# Designing a nanobody against Polaribacter cytochrome c

The target, cytochrome c from Polaribacter: MNNYFKIIKKYVLFFIVLSLTSCLTNVEDEVEIDPCLDITFSVSVKPIIDAHCVQCHGNGGIYPNLTSYNLISLVAGKIKSEVVSREMPKEESLTQDQIDAIVCWVDSGALNN

The starting nanobody, numbered sequentially along its chain: QVQLVESGGGLVQPGRSLRLSCAASGYTISGDGVAWYRQAPGKQRELVASITEYGITNYADSVKGRFTISRDNGKNTVYLQMNSLKPEDTAVYYCNVPAYNYWGQGTQVTVSS

Here is the predicted structure of the unmutated complex.
């Protein structure tokens, strides 16, 4: 009698653990769409900079030159901080999607992609 | 007070090497891009090499394959390794942080027989 209950208890615990592990390994909510997926410099970021920044950040003058990838990438961290704080651009507003694209590009390494 | 101090310049024969250093003080350089410029007498200052805060490099065509920019953020320093030096490389070399328009005072490089 006592050994029979120990055997049944052992198998019941084993099946409970197996069921729990199956439930615990189900992570259906892990399929997130990465909002930075498909963000590139050439398609996503450069057009924003050209449309909203280059009128003041063009060749010459006292402001940082933002007309080329090489020049933009050298100041990428500062660009991120200025658009996130909404300090830049001075006379217009970027949409949140535009800010998010710049942040994604900078945080992914400011690649020439 | 922020200082960028260039060192490692000198007089060398053609075909030799020099390594320039740009040491930052009063400022932590690791979060920003850094550029090396040079200016020969009577000429405009020109970009030689640059390195982003992520380590992405760019070079003027005249120095590609001969010069290498690198950074050691633990030493708060950026380097320019200059190999196969030519008389045309004779100039004052300046370290620059574009995000804040910081400049060093320059180091002279003279390549002459």
């Amino acid at each position: 009698m006592n050994n029979y209950f120990k055997i049944i208890k052992k198998y019941v615990l084993f099946f409970i653990v197996l069921s729990l592990t199956s439930c615990l390994t189900n992570v259906e909510d892990e399929v997130e769409i990465d909002p930075c997926l498909d963000i590139t410099f050439s398609v996503s970021v450069k057009p924003i900079i050209d449309a909203h920044c280059v009128q003041c950040h063009g060749n010459g003058g006292i402001y940082p030159n933002l007309t080329s990838y090489n020049l933009i990438s050298l100041v990428a961290g500062k660009i991120k901080s200025e658009v996130v704080s909404r300090e830049m651009p001075k006379e217009e507003s970027l949409t949140q999607d535009q800010i998010d694209a710049i942040v994604c590009w900078v945080d992914s390494g400011a690649l020439n992609n | 007070q922020v200082q960028l101090v260039e060192s490692g310049g000198g007089l060398v024969q053609p075909g030799r090497s020099l390594r320039l250093s740009c040491a930052a003080s009063g400022y932590t350089i690791s979060g920003d891009g850094v550029a090396w410029y040079r200016q020969a007498p009577g000429k405009q200052r020109e970009l030689v090499a640059s390195i982003t805060e992520y380590g992405i490099t760019n070079y003027a065509d005249s120095v590609k394959g001969r010069f290498t920019i690198s950074r050691d953020n633990g030493k708060n320093t950026v380097y320019l390794q200059m190999n196969s030096l030519k008389p045309e490389d004779t100039a004052v070399y300046y370290c620059n942080v574009p995000a804040y328009n910081y400049w060093g005072q320059g180091t002279q490089v003279t390549v002459s027989s």

All structures and effects on binding described here were computed, not measured.

## CDR1 and CDR2 at the target's S73 and L74

The first variant, G33->F in the binder's CDR1, was predicted to be very harmful. In the starting design, G33 formed a backbone-to-backbone hydrogen bond with L74, a helical residue of the target. With phenylalanine there, no reliable bound arrangement emerged. Glycine lets a backbone come unusually close to its partner, and a large ring probably had no room.

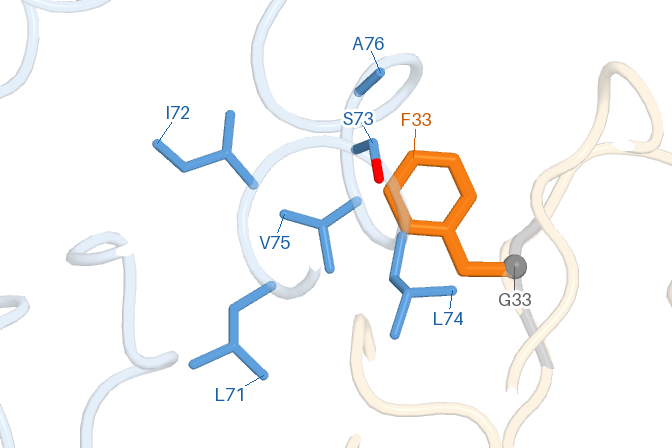
G33->F laid onto the earlier design's pose beside target residues L71 to A76, with the old side chain in gray, the new one in orange and the target's residues in blue. These views use one predicted model apiece and draw its polar contacts as dashes; some don't hold up in repeat predictions, and the text doesn't count them.

In CDR2, T52->V was also predicted to do severe harm. The threonine had rested against the target's S73, whereas the valine variant could not be placed on the target with confidence. The two side chains are nearly the same shape, with valine carrying a methyl in place of a hydroxyl. That suggested the hydroxyl mattered, perhaps for the loop's own structure, although the contacts did not show how.

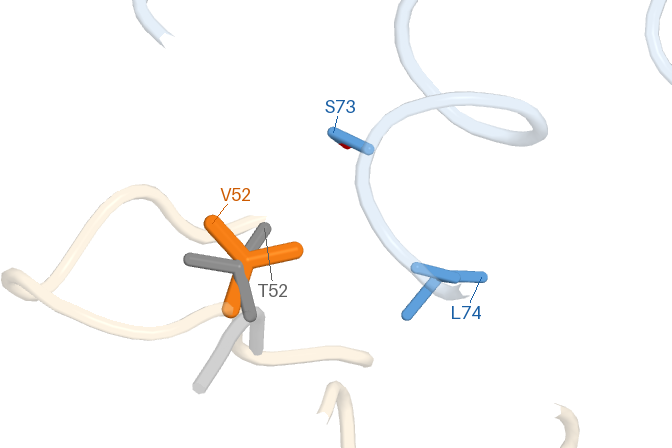
T52->V with the target's S73 and L74.

G33->L came out as strongly harmful in the prediction. Where glycine had bonded to the backbone of the target's L74, leucine left the complex without a trustworthy model. Leucine is smaller and more flexible than phenylalanine, so the difficulty seemed to go beyond aromatic rings. The starting design remained the working design.

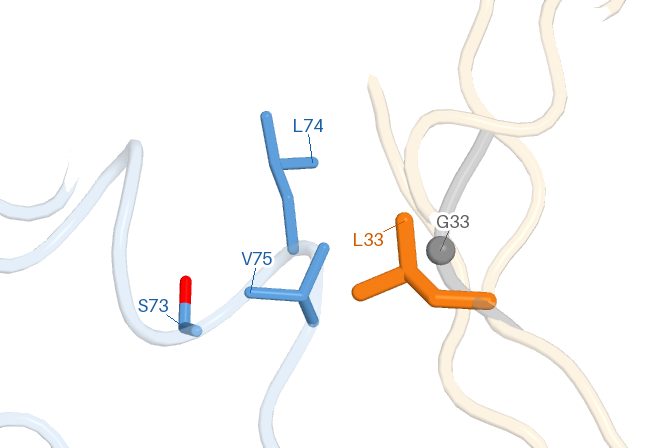
G33->L beside the target's S73, L74 and V75.

## CDR2 and CDR3 at the target's loops

The CDR2 substitution I56->F was predicted to be helpful, and it became part of the working design. Isoleucine had only grazed the target's Y69 and the loop residues G109, A110 and L111. Phenylalanine settled against L111, a natural pairing of two nonpolar side chains. Elsewhere, the binder's N101 gained contact with the target's Y63, so the benefit may not have been purely local.

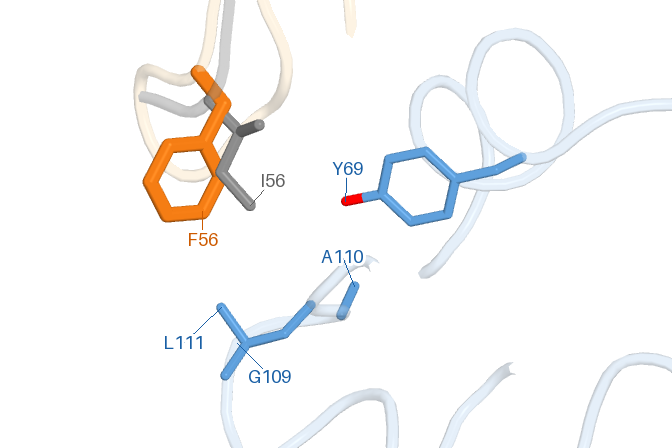
I56->F with the target's Y69, G109, A110 and L111.

Next came N96->D in CDR3, which was predicted to help and was carried forward alongside F56. Asparagine had made only glancing contact with Y63, in a loop of the target. Aspartate both lay against that tyrosine and formed a hydrogen bond with it. A carboxylate is a good acceptor for a tyrosine hydroxyl, so the substitution plausibly improved the chemistry with almost no change in size.

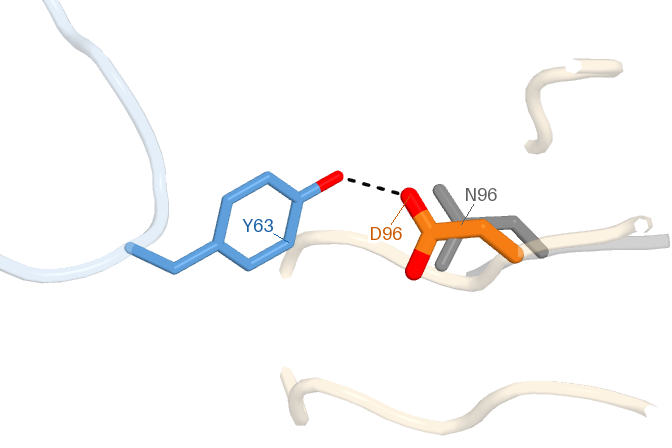
N96->D next to the target's Y63.

## Around the target's L74

G33->S was predicted to be very harmful. Serine touched the target's L74 and hydrogen-bonded to its backbone, but this replaced glycine's backbone-to-backbone link, and the nanobody shifted on the target. The binder's Y54 picked up contacts with the target's V106 and D107, including a hydrogen bond to D107, while leaving A110. The binder's S50 and T52 came away from the target's L74 and S73, respectively. Even a small side chain at position 33 apparently disturbed how the whole nanobody sat.

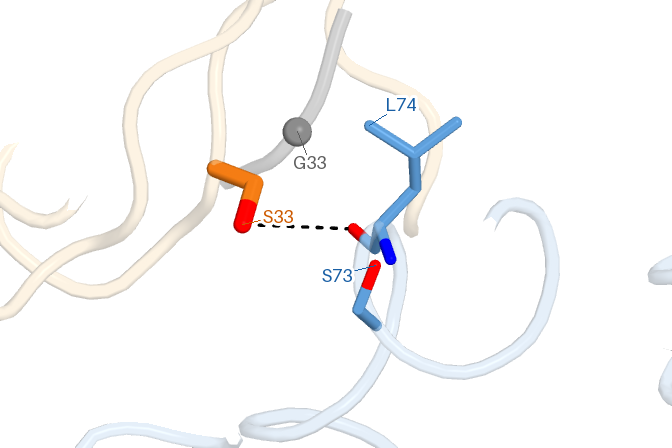
G33->S beside the target's S73 and L74.

For P98->L in CDR3, the predicted effect was again severely harmful. In the working design, this proline lay against both Y63 and L74 of the target, and its replacement gave no dependable binding pose. Leucine is nonpolar too, but it reaches farther and does not restrain the backbone. The compact shape of proline, its stiffening of the loop, or both were probably needed.

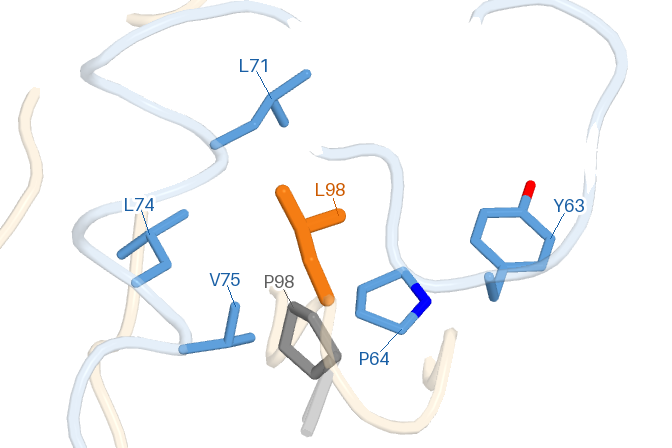
P98->L among the target's Y63, P64, L71, L74 and V75.

## CDR2 near the target's L111

F56->S was predicted to be harmless, scoring no clear gain or loss, and the working design kept F56. Serine gave up phenylalanine's contact with the target's L111 and found no lasting partner of its own. This cast doubt on packing against L111 as the reason phenylalanine had helped. The contacts did not explain why serine could do about as well.

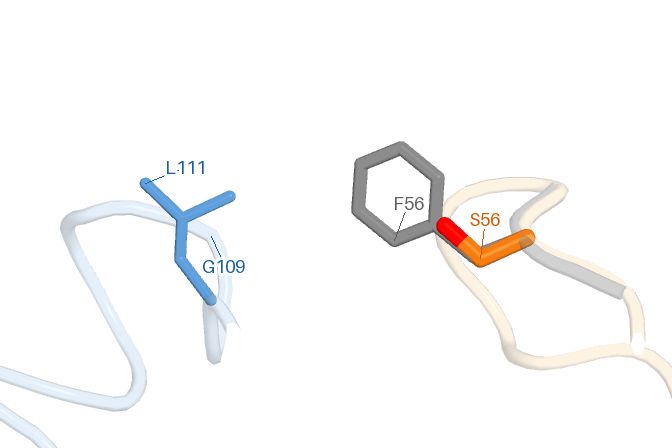
F56->S with the target's G109 and L111.

## CDR1 and CDR3 along the target's helical surface

The prediction for G33->E was strongly harmful. In place of glycine's backbone bond to the target's L74, there was no credible model of the complex. Aromatic, aliphatic, small polar and acidic replacements had now all fared badly. The simplest inference was that this site needed the close approach or backbone freedom that comes with having no side chain.

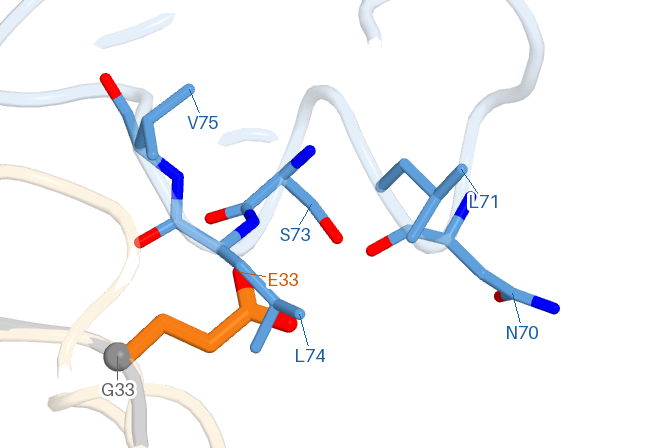
G33->E laid onto the earlier design's pose, beside the target's N70, L71, S73, L74 and V75.

A99->E in CDR3 was predicted to be highly harmful as well. Alanine had sat against the target's K78, and an acid might seem a good match for a lysine. Glutamate did touch K78, but no salt bridge appeared. Meanwhile the binder's G33 lost its bond to the target's L74, and its D96 and Y100 stopped packing against the target's Y63 and K78, respectively. The longer side chain may have pushed the surfaces out of register.

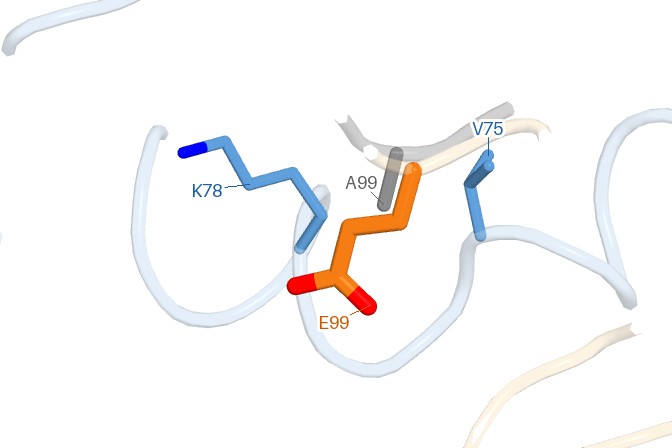
A99->E with the target's V75 and K78.

## CDR2 and the target's backbone

F56->R was predicted to be helpful, so the working design now carried R56 and D96. Phenylalanine's nonpolar contact with the target's L111 gave way to hydrogen bonds with the target's Y69 and the backbone of G109 and A110. Arginine is long and ends in a group rich in hydrogen-bond donors, well suited to the exposed carbonyl oxygens of a loop. This patch seemed to reward polar reach more than nonpolar bulk.

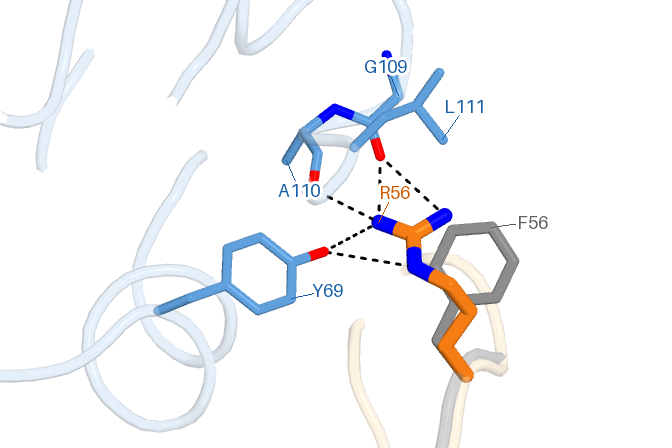
F56->R with the target's Y69, G109, A110 and L111.

Nearby, E53->Y was predicted to be very harmful. Glutamate had hydrogen-bonded to the backbone of the target's G77, while tyrosine bonded to the backbone of the target's V106 instead. In CDR3, A99 gained contact with the target's V75, but D96 no longer packed against the target's Y63. The hydrogen bonds were evidently not interchangeable, perhaps because a carboxylate suited the helical backbone at G77 and a bulky ring did not.

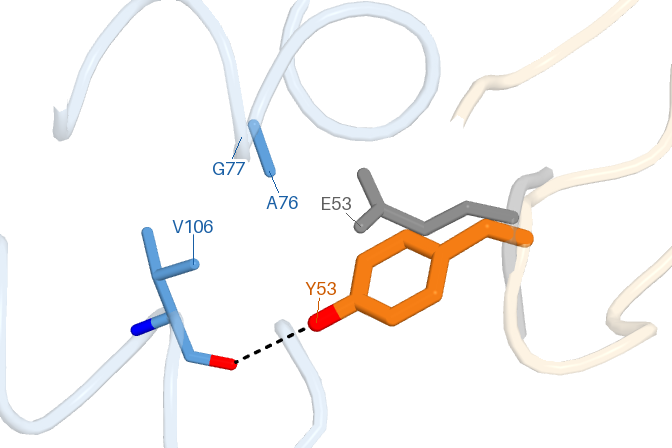
E53->Y near the target's A76, G77 and V106.

## CDR3 at the target's Y63 and K78

Reversing a charge with D96->K was predicted to be harmful. Aspartate had bonded to and rested on the target's Y63, but lysine made no consistent contact with the target. The binder's P98 and N101 also lost touch with Y63, and its N58 stopped packing against the target's N70. A new contact between the binder's A99 and the target's V75 did not compensate. Together with the earlier gain over asparagine, this pointed to a short, strong hydrogen-bond acceptor as the preferred residue.

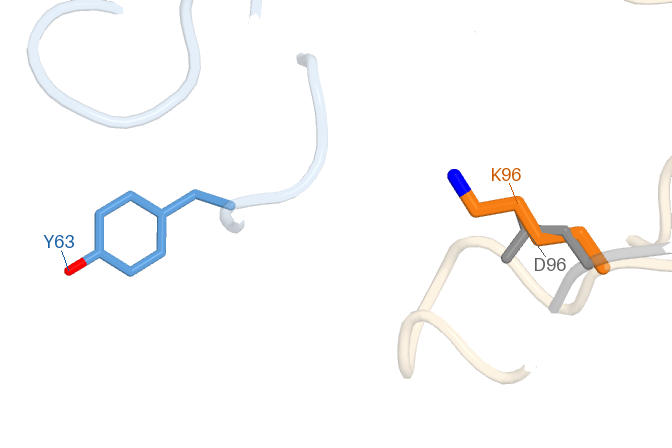
D96->K next to the target's Y63.

With A99->K, the predicted harm was large. Alanine's contact with the target's K78 gave way to a complex that could not be modelled convincingly. Repulsion between the lysines might have contributed, but glutamate had also done very badly here. Size was therefore a likelier common cause than charge.

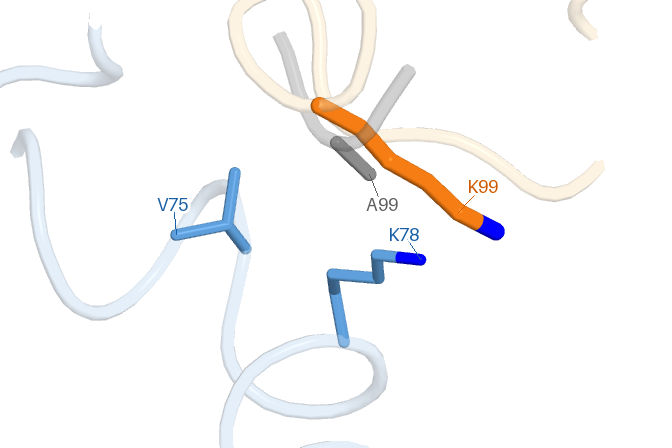
A99->K with the target's V75 and K78.

One residue along, Y100->L was predicted to be harmful. Tyrosine had lain against the target's K78, whereas leucine kept no stable contact, and the binder's D96 also lost its packing against the target's Y63. An aromatic ring offers a broad face to a lysine's hydrocarbon chain and can attract its positive charge. A shorter, branched side chain probably could not stand in for it.

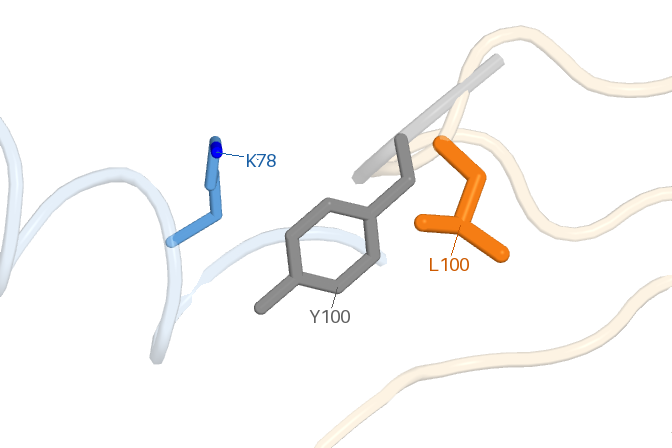
Y100->L beside the target's K78.

## The CDR2 face of the interface

The substitution Y54->N had a harmful predicted effect. Tyrosine had hydrogen-bonded to the backbone of the target's V106 while covering G109 and A110. Asparagine bonded to the backbone of G109 instead and lost that packing, although the binder's A99 gained contact with the target's V75. Tyrosine's value seemed to lie in combining a flat ring with a far-reaching hydroxyl.

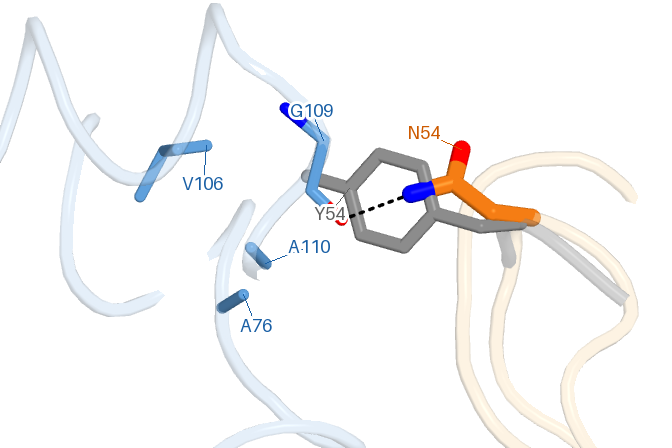
Y54->N with the target's A76, V106, G109 and A110.

S50->V was predicted to be severely harmful. Both serine and valine touched the target's L74, and a nonpolar side chain might seem the better neighbor for a leucine. With valine, however, the binder's G33 lost its backbone bond to L74, and its Y100 lost contact with the target's K78. The extra branch may have held the nanobody slightly away from the helix, though loss of the hydroxyl could also have mattered.

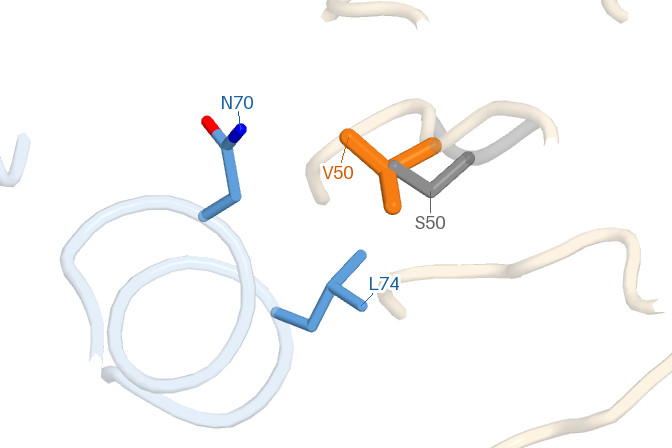
S50->V near the target's N70 and L74.

## What this target wants from a binder

The best design overall carried I56->R + N96->D, with position 56 reaching arginine by way of phenylalanine. It was predicted to be a large improvement on the start, and its interface was modelled with confidence.

Its sequence: QVQLVESGGGLVQPGRSLRLSCAASGYTISGDGVAWYRQAPGKQRELVASITEYGRTNYADSVKGRFTISRDNGKNTVYLQMNSLKPEDTAVYYCDVPAYNYWGQGTQVTVSS

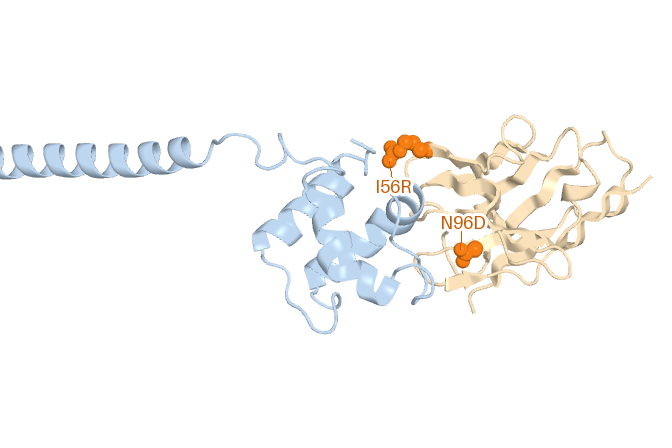
The whole final complex, with the target in pale blue, the binder in pale orange and the side chains that differ from the start as orange spheres.

The predictions favored a close fit around the target's helical surface from S73 to K78. On the binder, that meant G33 for the backbone bond to L74, a small S50 and a compact P98 against the same leucine, and T52 beside S73. It also meant the acidic E53 at the backbone of G77, with a small A99 and an aromatic Y100 against K78.

At the target's loops, the predictions favored well-placed hydrogen bonds. The binder's D96 suited the target's Y63, which was also contacted by the binder's P98, N101 and framework residue W103. The binder's R56 reached the target's Y69 and the backbone of G109 and A110, while its Y54 covered that loop and bonded to V106. The binder's N58 hydrogen-bonded to the target's N70, though neither it, N101 nor W103 was varied.

The predictions argued against adding a side chain at binder position 33, enlarging positions 50, 53, 98 or 99, removing the hydroxyl at 52 or the rings at 54 and 100, and putting lysine at 96. Both lasting gains came where a starting residue only skimmed the target, and there the predictions favored a polar side chain able to reach a nearby hydrogen-bond partner.